The target is a bacterial DUF5060 domain-containing protein, or possibly one domain of it.

Target sequence: MSWDKERIAQLQLPDPADDDPHPRLLLEGEGIHAGQGFTALFPDGWHEITLEIAWEPEGPGCWYISTPGFKGVCPVGLFVKV

Starting antibody Fv, with heavy (HC) and light (LC) chains each numbered sequentially: VH: QVQLQQSGAELSKPGASVKMSCKASGYNFKDHFMHWIKQRPGQGLEWIGYIFALIDLTEYNQNFKDKATLTADKSSSTAYMELSSLTSEDSAVYYCARLGHEEDYWGQGTTLTVSS VL: DIQLTQSPSSLAVSAGDNVTMSCKSSQSHSISYFGNNFLAWYQQKPGQSPKLLIYWVSTRASGVPDRFTGSGSGTDFTLTISRVQVEDLAIYYCHQANPPFTFGGGTKLEIK

Backbone model:
Amino acid sequence: MSWDKERIAQLQLPDPADDDPHPRLLLEGEGIHAGQGFTALFPDGWHEITLEIAWEPEGPGCWYISTPGFKGVCPVGLFVKV
Amino acid sequence: QVQLQQSGAELSKPGASVKMSCKASGYNFKDHFMHWIKQRPGQGLEWIGYIFALIDLTEYNQNFKDKATLTADKSSSTAYMELSSLTSEDSAVYYCARLGHEEDYWGQGTTLTVSS
Amino acid sequence: DIQLTQSPSSLAVSAGDNVTMSCKSSQSHSISYFGNNFLAWYQQKPGQSPKLLIYWVSTRASGVPDRFTGSGSGTDFTLTISRVQVEDLAIYYCHQANPPFTFGGGTKLEIK
Repeated sequence: MSWDKERIAQLQLPDPADDDPHPRLLLEGEGIHAGQGFTALFPDGWHEITLEIAWEPEGPGCWYISTPGFKGVCPVGLFVKV
Repeated sequence: QVQLQQSGAELSKPGASVKMSCKASGYNFKDHFMHWIKQRPGQGLEWIGYIFALIDLTEYNQNFKDKATLTADKSSSTAYMELSSLTSEDSAVYYCARLGHEEDYWGQGTTLTVSS
Repeated sequence: DIQLTQSPSSLAVSAGDNVTMSCKSSQSHSISYFGNNFLAWYQQKPGQSPKLLIYWVSTRASGVPDRFTGSGSGTDFTLTISRVQVEDLAIYYCHQANPPFTFGGGTKLEIK
């Protein structure tokens, strides 16, 4: 019970040495999925956010926050509840 | 009812240090940012820094990196700010605040007077 | 560091007037992790601690009357108070949440 309320982790880029053509953001070593929701820490407190990927035909894509109000905010390095 | 209760007024001499406190109640202290803000008499608000006690995350305004030290005690839900090498420029009201998006909560302020 | 410049530094109006005040950022959203969408406005009445009015440029904080309106984008942001009331006497500060966090210099609103 009490252990759940204390856990947070960072969204991280995968190791560039993996040379993955379609890299996913990692959370505790596991790739996240498009449309996945998180409770994320911002300077003004916790926010519920949804992550998406904007795929490019010729590139790896770009992970972004699709939740309104977070335009231009990079999800890499955010602390989220786990 | 969230409350932030700050320690009492301080009178100090130049060159000394002072440590003031901000006791939080009514919410889970360790998983919210606690900010510290300076306001000199007749002047505006100046952000000093914040602490996020769950993971001991701190950030400082560059102007305060050698002046202020932020700490927290999770067990007593109390944030602390220590100001060192005091000068008359440090005379001000100092607020602690839980800044947020829908609501904010501020302490009542601690007045520091550094007399020559 | 991001500097916020507020104008005017003070103004005096009659009750019932509409007022507009400006906050200009020295840098656009491109420099920091948190962008301009974390721009806020605070109200500080005489003898009181500051209080949040507007967050995310234009969203009113809990309990704030709808006569307070925030707007803007890029580097230029505005707080508008319609039908100003006597209790709106205060200093208004803009604030941005890109490290290092900064406040503007304030705009003092007086009621004639």

All structures and binding effects here are predictions from modelled interfaces, not measurements.

## Variant 1: HC 32

After HC His32Tyr, the binder is predicted to bind more loosely. The histidine has no stable contact with the target, and the tyrosine variant cannot be placed with confidence, so the contacts offer no explanation. The starting design stays.

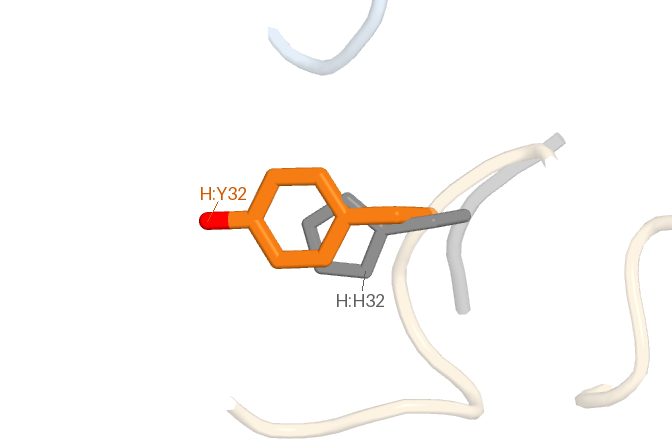
HC His32Tyr, with the old side chain gray and the new one orange; target residues, blue in these close-ups, are too distant to appear. Each close-up shows one of several predicted models, with close polar atoms joined by dashes; the discussion ignores those that don't recur across predictions.

## Variant 2: HC 31

For HC Asp31Met, the prediction is that binding improves. The aspartate contributes only a backbone hydrogen bond to target Trp46. Methionine keeps that bond and lies against target Glu6, Ile8, Trp46 and Lys81. A flexible, nonpolar side chain probably covers this surface better than a short acid near target Glu6. HC Asn28 also gains contact with target Trp3, while LC Phe34 trades target Pro43 for Phe70. This becomes the best design so far.

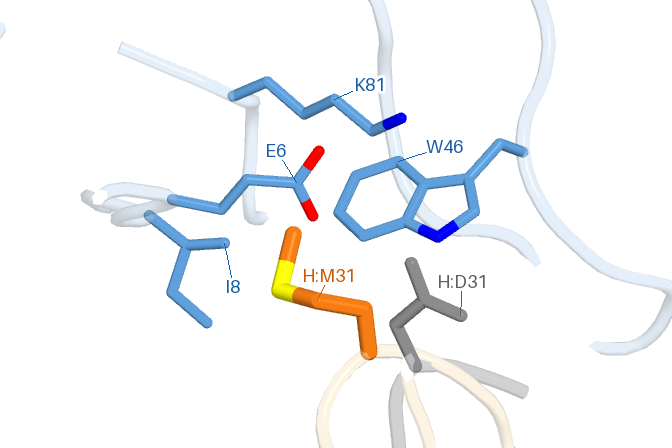
HC Asp31Met with target Glu6, Ile8, Trp46 and Lys81.

## Variant 3: HC 28

HC Asn28Asp is predicted to leave binding unchanged. Asparagine rests against target Trp3 and hydrogen-bonds to Glu6, whereas aspartate loses these contacts and puts a negative charge near that glutamate. The exchange looks unfavorable, so the contacts do not account for the level result. HC Asn28 stays.

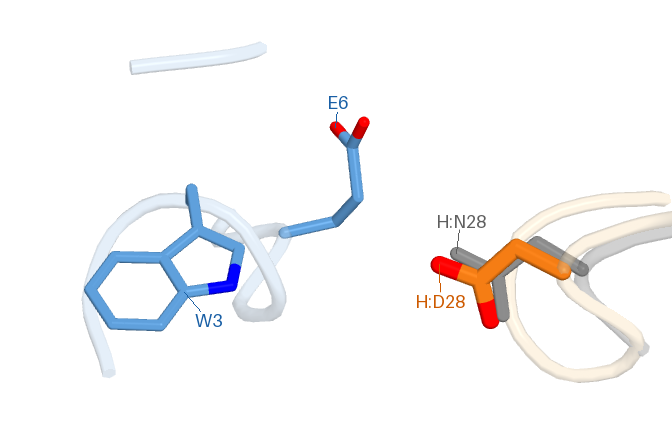
HC Asn28Asp with target Trp3 and Glu6.

## Variant 4: LC 32 and 34

The variant with LC Ser32Ile and Phe34Leu is expected to bind about as strongly as the best design so far. Neither residue at LC 32 holds a lasting contact. At LC 34, leucine gives up the ring's contact with target Phe70 and finds no replacement, which suggests that contact is dispensable. Neither mutation is kept.

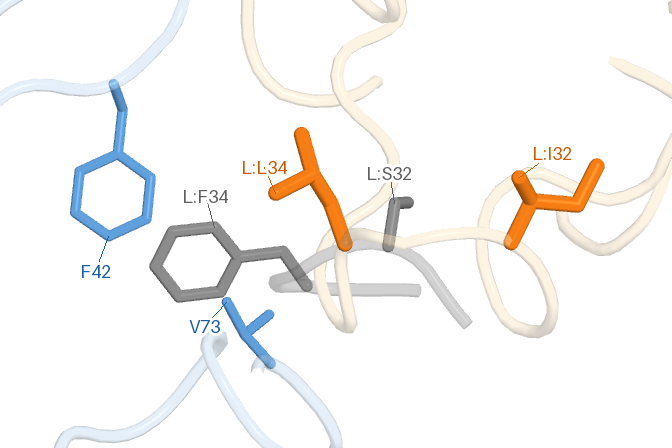
LC Ser32Ile and Phe34Leu with target Phe42 and Val73, the old binder overlaid on the new pose.

## Variant 5: HC 54 and LC 33

With HC Leu54Asn and LC Tyr33Lys, the binder ranks above the best design so far in predicted binding. Asparagine retains the leucine's contact with target Ile8. The tyrosine lies against target Phe42, Pro43 and Val73, while lysine only grazes Val73. Elsewhere, HC Lys30 gains a hydrogen bond to the backbone of target Glu6, and LC Phe34 leaves target Phe70. The new bond may help offset the lost packing, but neither mutation can be credited alone. Both are carried forward.

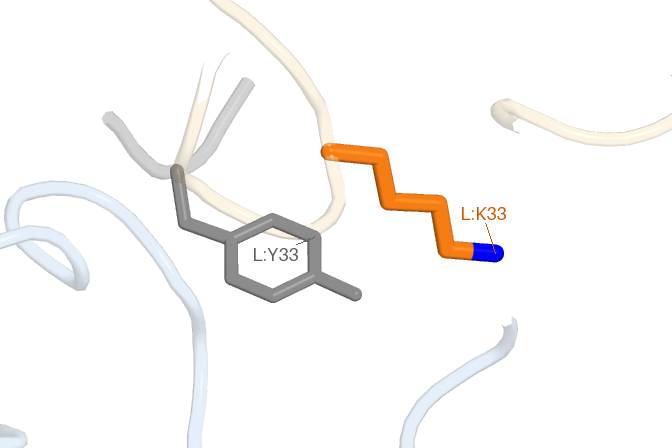
LC Tyr33Lys, the old binder overlaid on the new pose, with no target residue near enough to draw.

## Variant 6: HC 33 and 52, LC 35

For HC Phe33Leu and Phe52Thr with LC Gly35Asp, predicted binding is sharply down. Beforehand, HC Phe33 covers target Leu41 and Pro43, HC Phe52 meets target Leu41 and Trp46, and LC Gly35 brushes target Gly69 and Val73. Removing both rings may leave the hydrophobic patch poorly covered, but the variant has no reliable pose to support that reading. It is dropped.

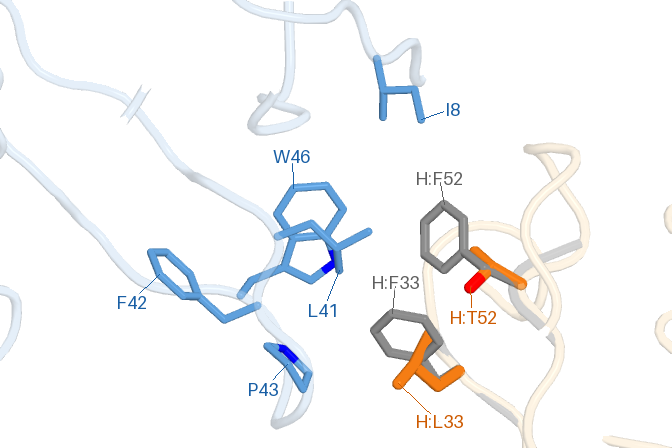
HC Phe33Leu and Phe52Thr overlaid on the earlier pose, with target Ile8, Leu41, Phe42, Pro43 and Trp46.

## Variant 7: HC 52 and 101

After HC Phe52Trp and His101Tyr, the binder is expected to bind much more loosely. The phenylalanine sits against target Leu41 and Trp46, and the histidine against target Asp44 and His47. Both replacements are larger and could crowd the interface, though the variant's placement is too uncertain to tell. Neither is kept.

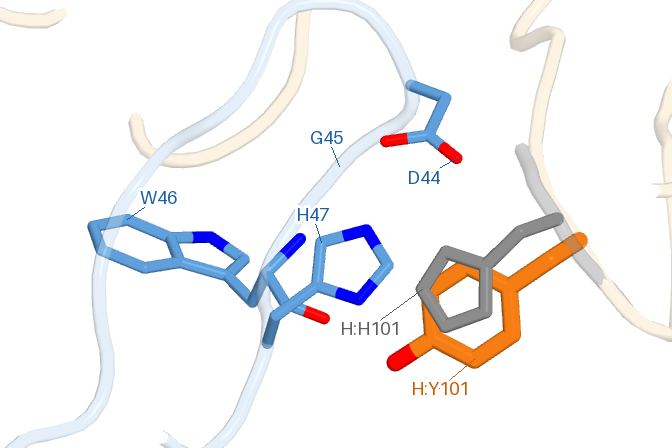
HC His101Tyr overlaid on the earlier pose, with target Asp44, Gly45, Trp46 and His47.

## Variant 8: HC 26

With HC Gly26Ser, binding holds in the prediction. Both residues only skim target Trp3, so the added hydroxyl seems to have little to engage at this edge. Glycine stays.

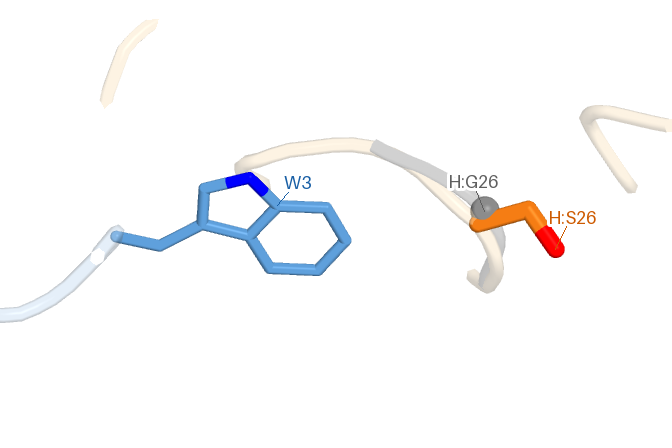
HC Gly26Ser with target Trp3.

## Variant 9: HC 52 and 54, LC 34

HC Phe52Tyr and Asn54Leu with LC Phe34Tyr are predicted to weaken binding greatly. HC 52 keeps target Leu41 but exchanges Trp46 for Ile8. HC 54 still touches target Ile8, and LC 34, now against target Phe42 and Pro43, keeps both partners.

Elsewhere, HC Lys30 loses its bond to target Glu6 and HC Ile55 leaves target Ile8. HC His101 trades target Asp44 for Trp46, and LC Phe38 gains target Phe42. New hydroxyls beside nonpolar surface may be costly, as may the lost bond, but the causes cannot be separated. The variant is dropped.

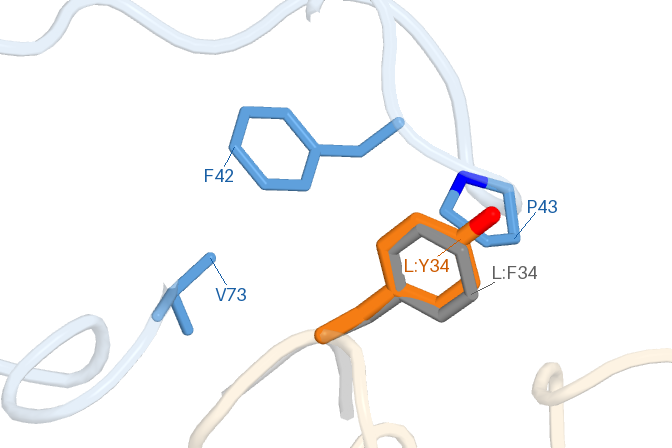
LC Phe34Tyr with target Phe42, Pro43 and Val73.

## Variant 10: HC 27, 30 and 55

The variant with HC Tyr27Ser, Lys30Asp and Ile55Val is expected to bind less strongly than the best design so far. Serine loses the tyrosine's faint contact with target Trp3, and aspartate loses the lysine's bond to the target Glu6 backbone. HC Asn28 also lets go of target Trp3. Valine preserves the isoleucine's contacts with target Ile8 and Phe79, so the likelier cause is a loosened hold on the target's acidic N-terminal segment. None is kept.

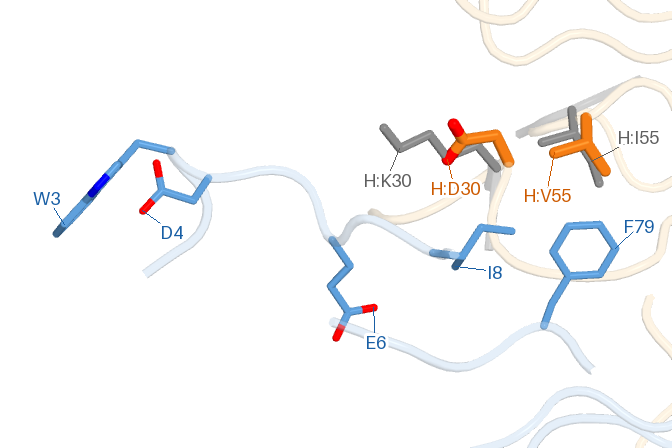
HC Lys30Asp and Ile55Val with target Trp3, Asp4, Glu6, Ile8 and Phe79.

## Variant 11: HC 52, LC 38 and 101

With HC Phe52Ile, LC Phe38Tyr and LC Phe101Tyr, the binder is predicted to rank above the best design so far. Isoleucine gives up the ring's packing against target Leu41 and Trp46, only brushing Ile8 and Leu41. LC Tyr38 keeps target Asp44 and adds Pro43. LC Tyr101 stays against target Pro43 and now hydrogen-bonds to its backbone, as a hydroxyl allows.

HC Asn54 gains a bond to the target Ile8 backbone, HC Phe33 reaches target Gly45, and HC Met31 trades packing against target Trp46 for Arg7. LC Pro99 leaves target Pro43. The added backbone bonds plausibly help, though no mutation is isolated. All three are carried forward.

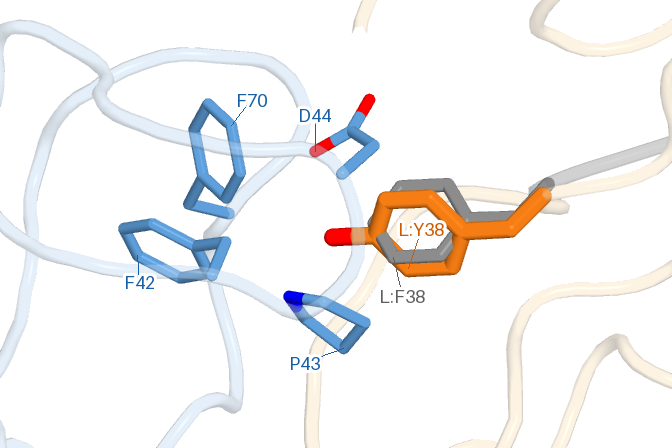
LC Phe38Tyr with target Phe42, Pro43, Asp44 and Phe70.

## Variant 12: HC 54 and 57, LC 38

For HC Asn54Ala and Leu57Phe with LC Tyr38Ala, predicted binding is far down. HC Ala54 still touches target Ile8 but loses the bond to its backbone, and HC 57 meets target Phe79 with either side chain. LC Ala38 loses target Pro43 and Asp44.

The pose shifts, breaking backbone-directed bonds from LC Asn36 to target Gly69 and from LC Tyr101 to target Pro43. New contacts, including a bond from HC His35 to target Pro43, apparently do not compensate. The two alanines may remove supports that position the binder. The variant is dropped.

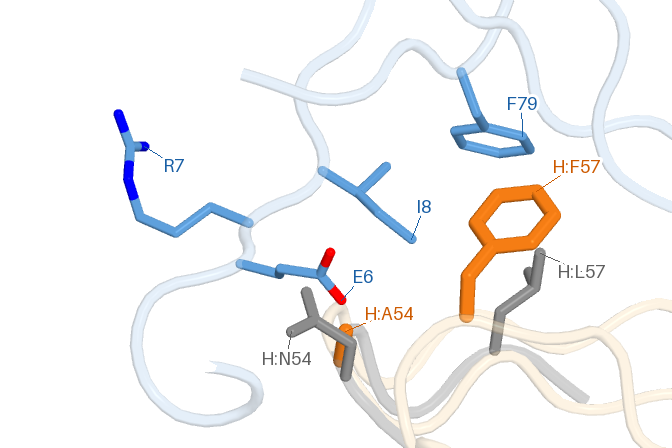
HC Asn54Ala and Leu57Phe with target Glu6, Arg7, Ile8 and Phe79.

## Variant 13: LC 34 and 101

After LC Phe34Arg and Tyr101Phe, the binder is predicted to bind more loosely. Arginine abandons target Phe42 and Pro43 and only grazes Phe70 and Val73. LC Phe101 still touches target Pro43 but lacks the hydroxyl to bond with it. HC Phe33 and His101 also lose packing against target Gly45 and Asp44, respectively. Either mutation could weaken the hold on this loop, and neither is kept.

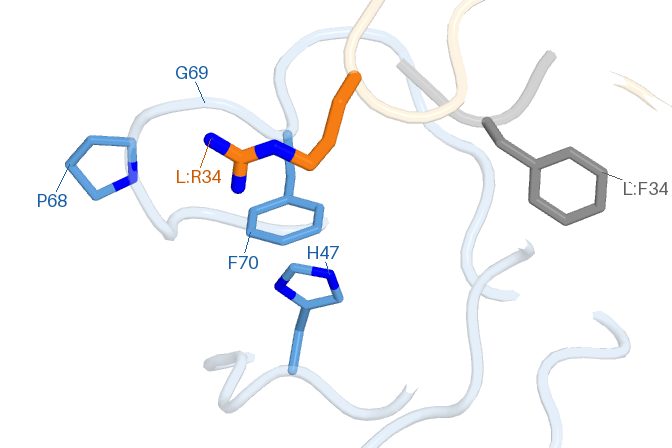
LC Phe34Arg with target His47, Pro68, Gly69 and Phe70, the old binder overlaid on the new pose.

## Variant 14: HC 55, LC 35 and 36

For HC Ile55Met with LC Gly35Arg and Asn36Ser, modelled binding worsens greatly. Methionine keeps target Ile8 and Phe79 and adds Gln10. Where glycine brushes target Gly69 and Val73, arginine lies against Gly69 and Phe70 and bonds to the Gly69 backbone. Serine replaces the asparagine's packing and hydrogen bonds at target Gly69 with a bond to the Lys71 backbone.

The added contacts do not explain so large a fall. Losing the asparagine's bonds or the glycine's backbone freedom may matter more. The variant is dropped.

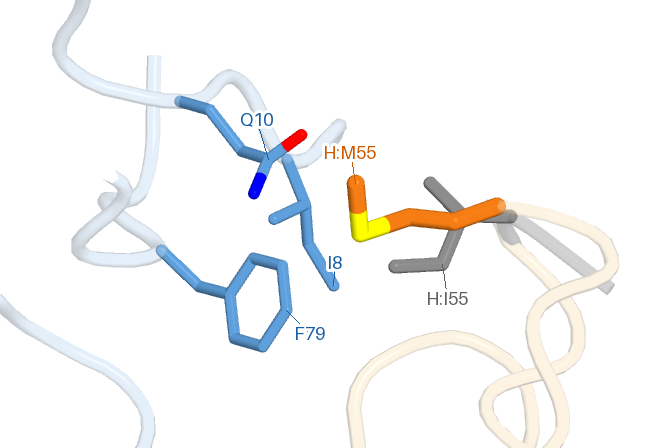
HC Ile55Met with target Ile8, Gln10 and Phe79.

## Variant 15: LC 34

LC Phe34Met is predicted to leave binding unchanged. Methionine covers target Phe42 and Pro43 as the ring does, and LC Ala97 gains contact with target Pro43. An aromatic side chain therefore seems unnecessary here. Phenylalanine stays.

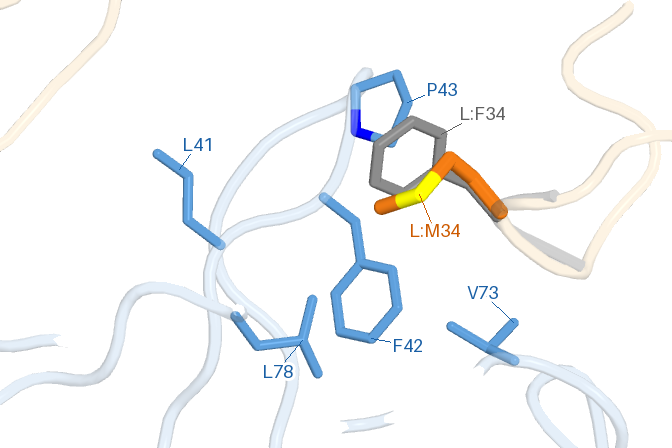
LC Phe34Met with target Leu41, Phe42, Pro43, Val73 and Leu78.

## The resulting design

Variant 11 is the best overall, carrying HC Asp31Met, Phe52Ile and Leu54Asn with LC Tyr33Lys, Phe38Tyr and Phe101Tyr. It is predicted to bind far better than the starting design, with moderate confidence in its interface.

Final sequence: VH: QVQLQQSGAELSKPGASVKMSCKASGYNFKMHFMHWIKQRPGQGLEWIGYIIANIDLTEYNQNFKDKATLTADKSSSTAYMELSSLTSEDSAVYYCARLGHEEDYWGQGTTLTVSS VL: DIQLTQSPSSLAVSAGDNVTMSCKSSQSHSISKFGNNYLAWYQQKPGQSPKLLIYWVSTRASGVPDRFTGSGSGTDFTLTISRVQVEDLAIYYCHQANPPYTFGGGTKLEIK

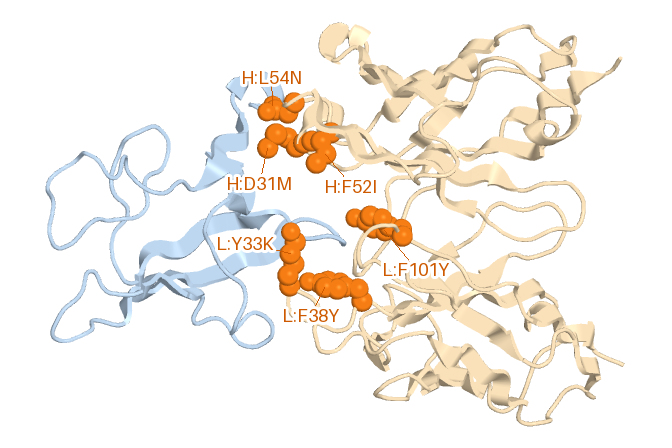
The final complex, target pale blue and binder pale orange, with side chains that differ from the start as orange spheres.

## What the target wants

The predictions favor nonpolar cover and hydrogen bonds around the target stretch from Leu41 to His47. HC Phe33, LC Tyr38 and phenylalanine or methionine at LC 34 provide cover. HC His101, LC Trp56 and LC Tyr101 add bonds, while LC Asn36 holds the backbone of target Gly69 nearby.

Toward the target's N-terminus, they favor methionine over aspartate at HC 31, the only improvement traced to a single mutation. HC Asn28, Lys30 and Asn54 supply bonds to the target backbone, and aliphatic HC Ile55 and Leu57 cover target Phe79.

The cautions are tyrosine at HC 32 and, less certainly because they appear only in combinations, larger rings at HC 52 or 101, an acid at HC 30, charges at LC 34 or 35, and trimming HC 33, HC 54, LC 36 or LC 38. Overall, the predictions favor preserving backbone hydrogen bonds over simply adding bulk.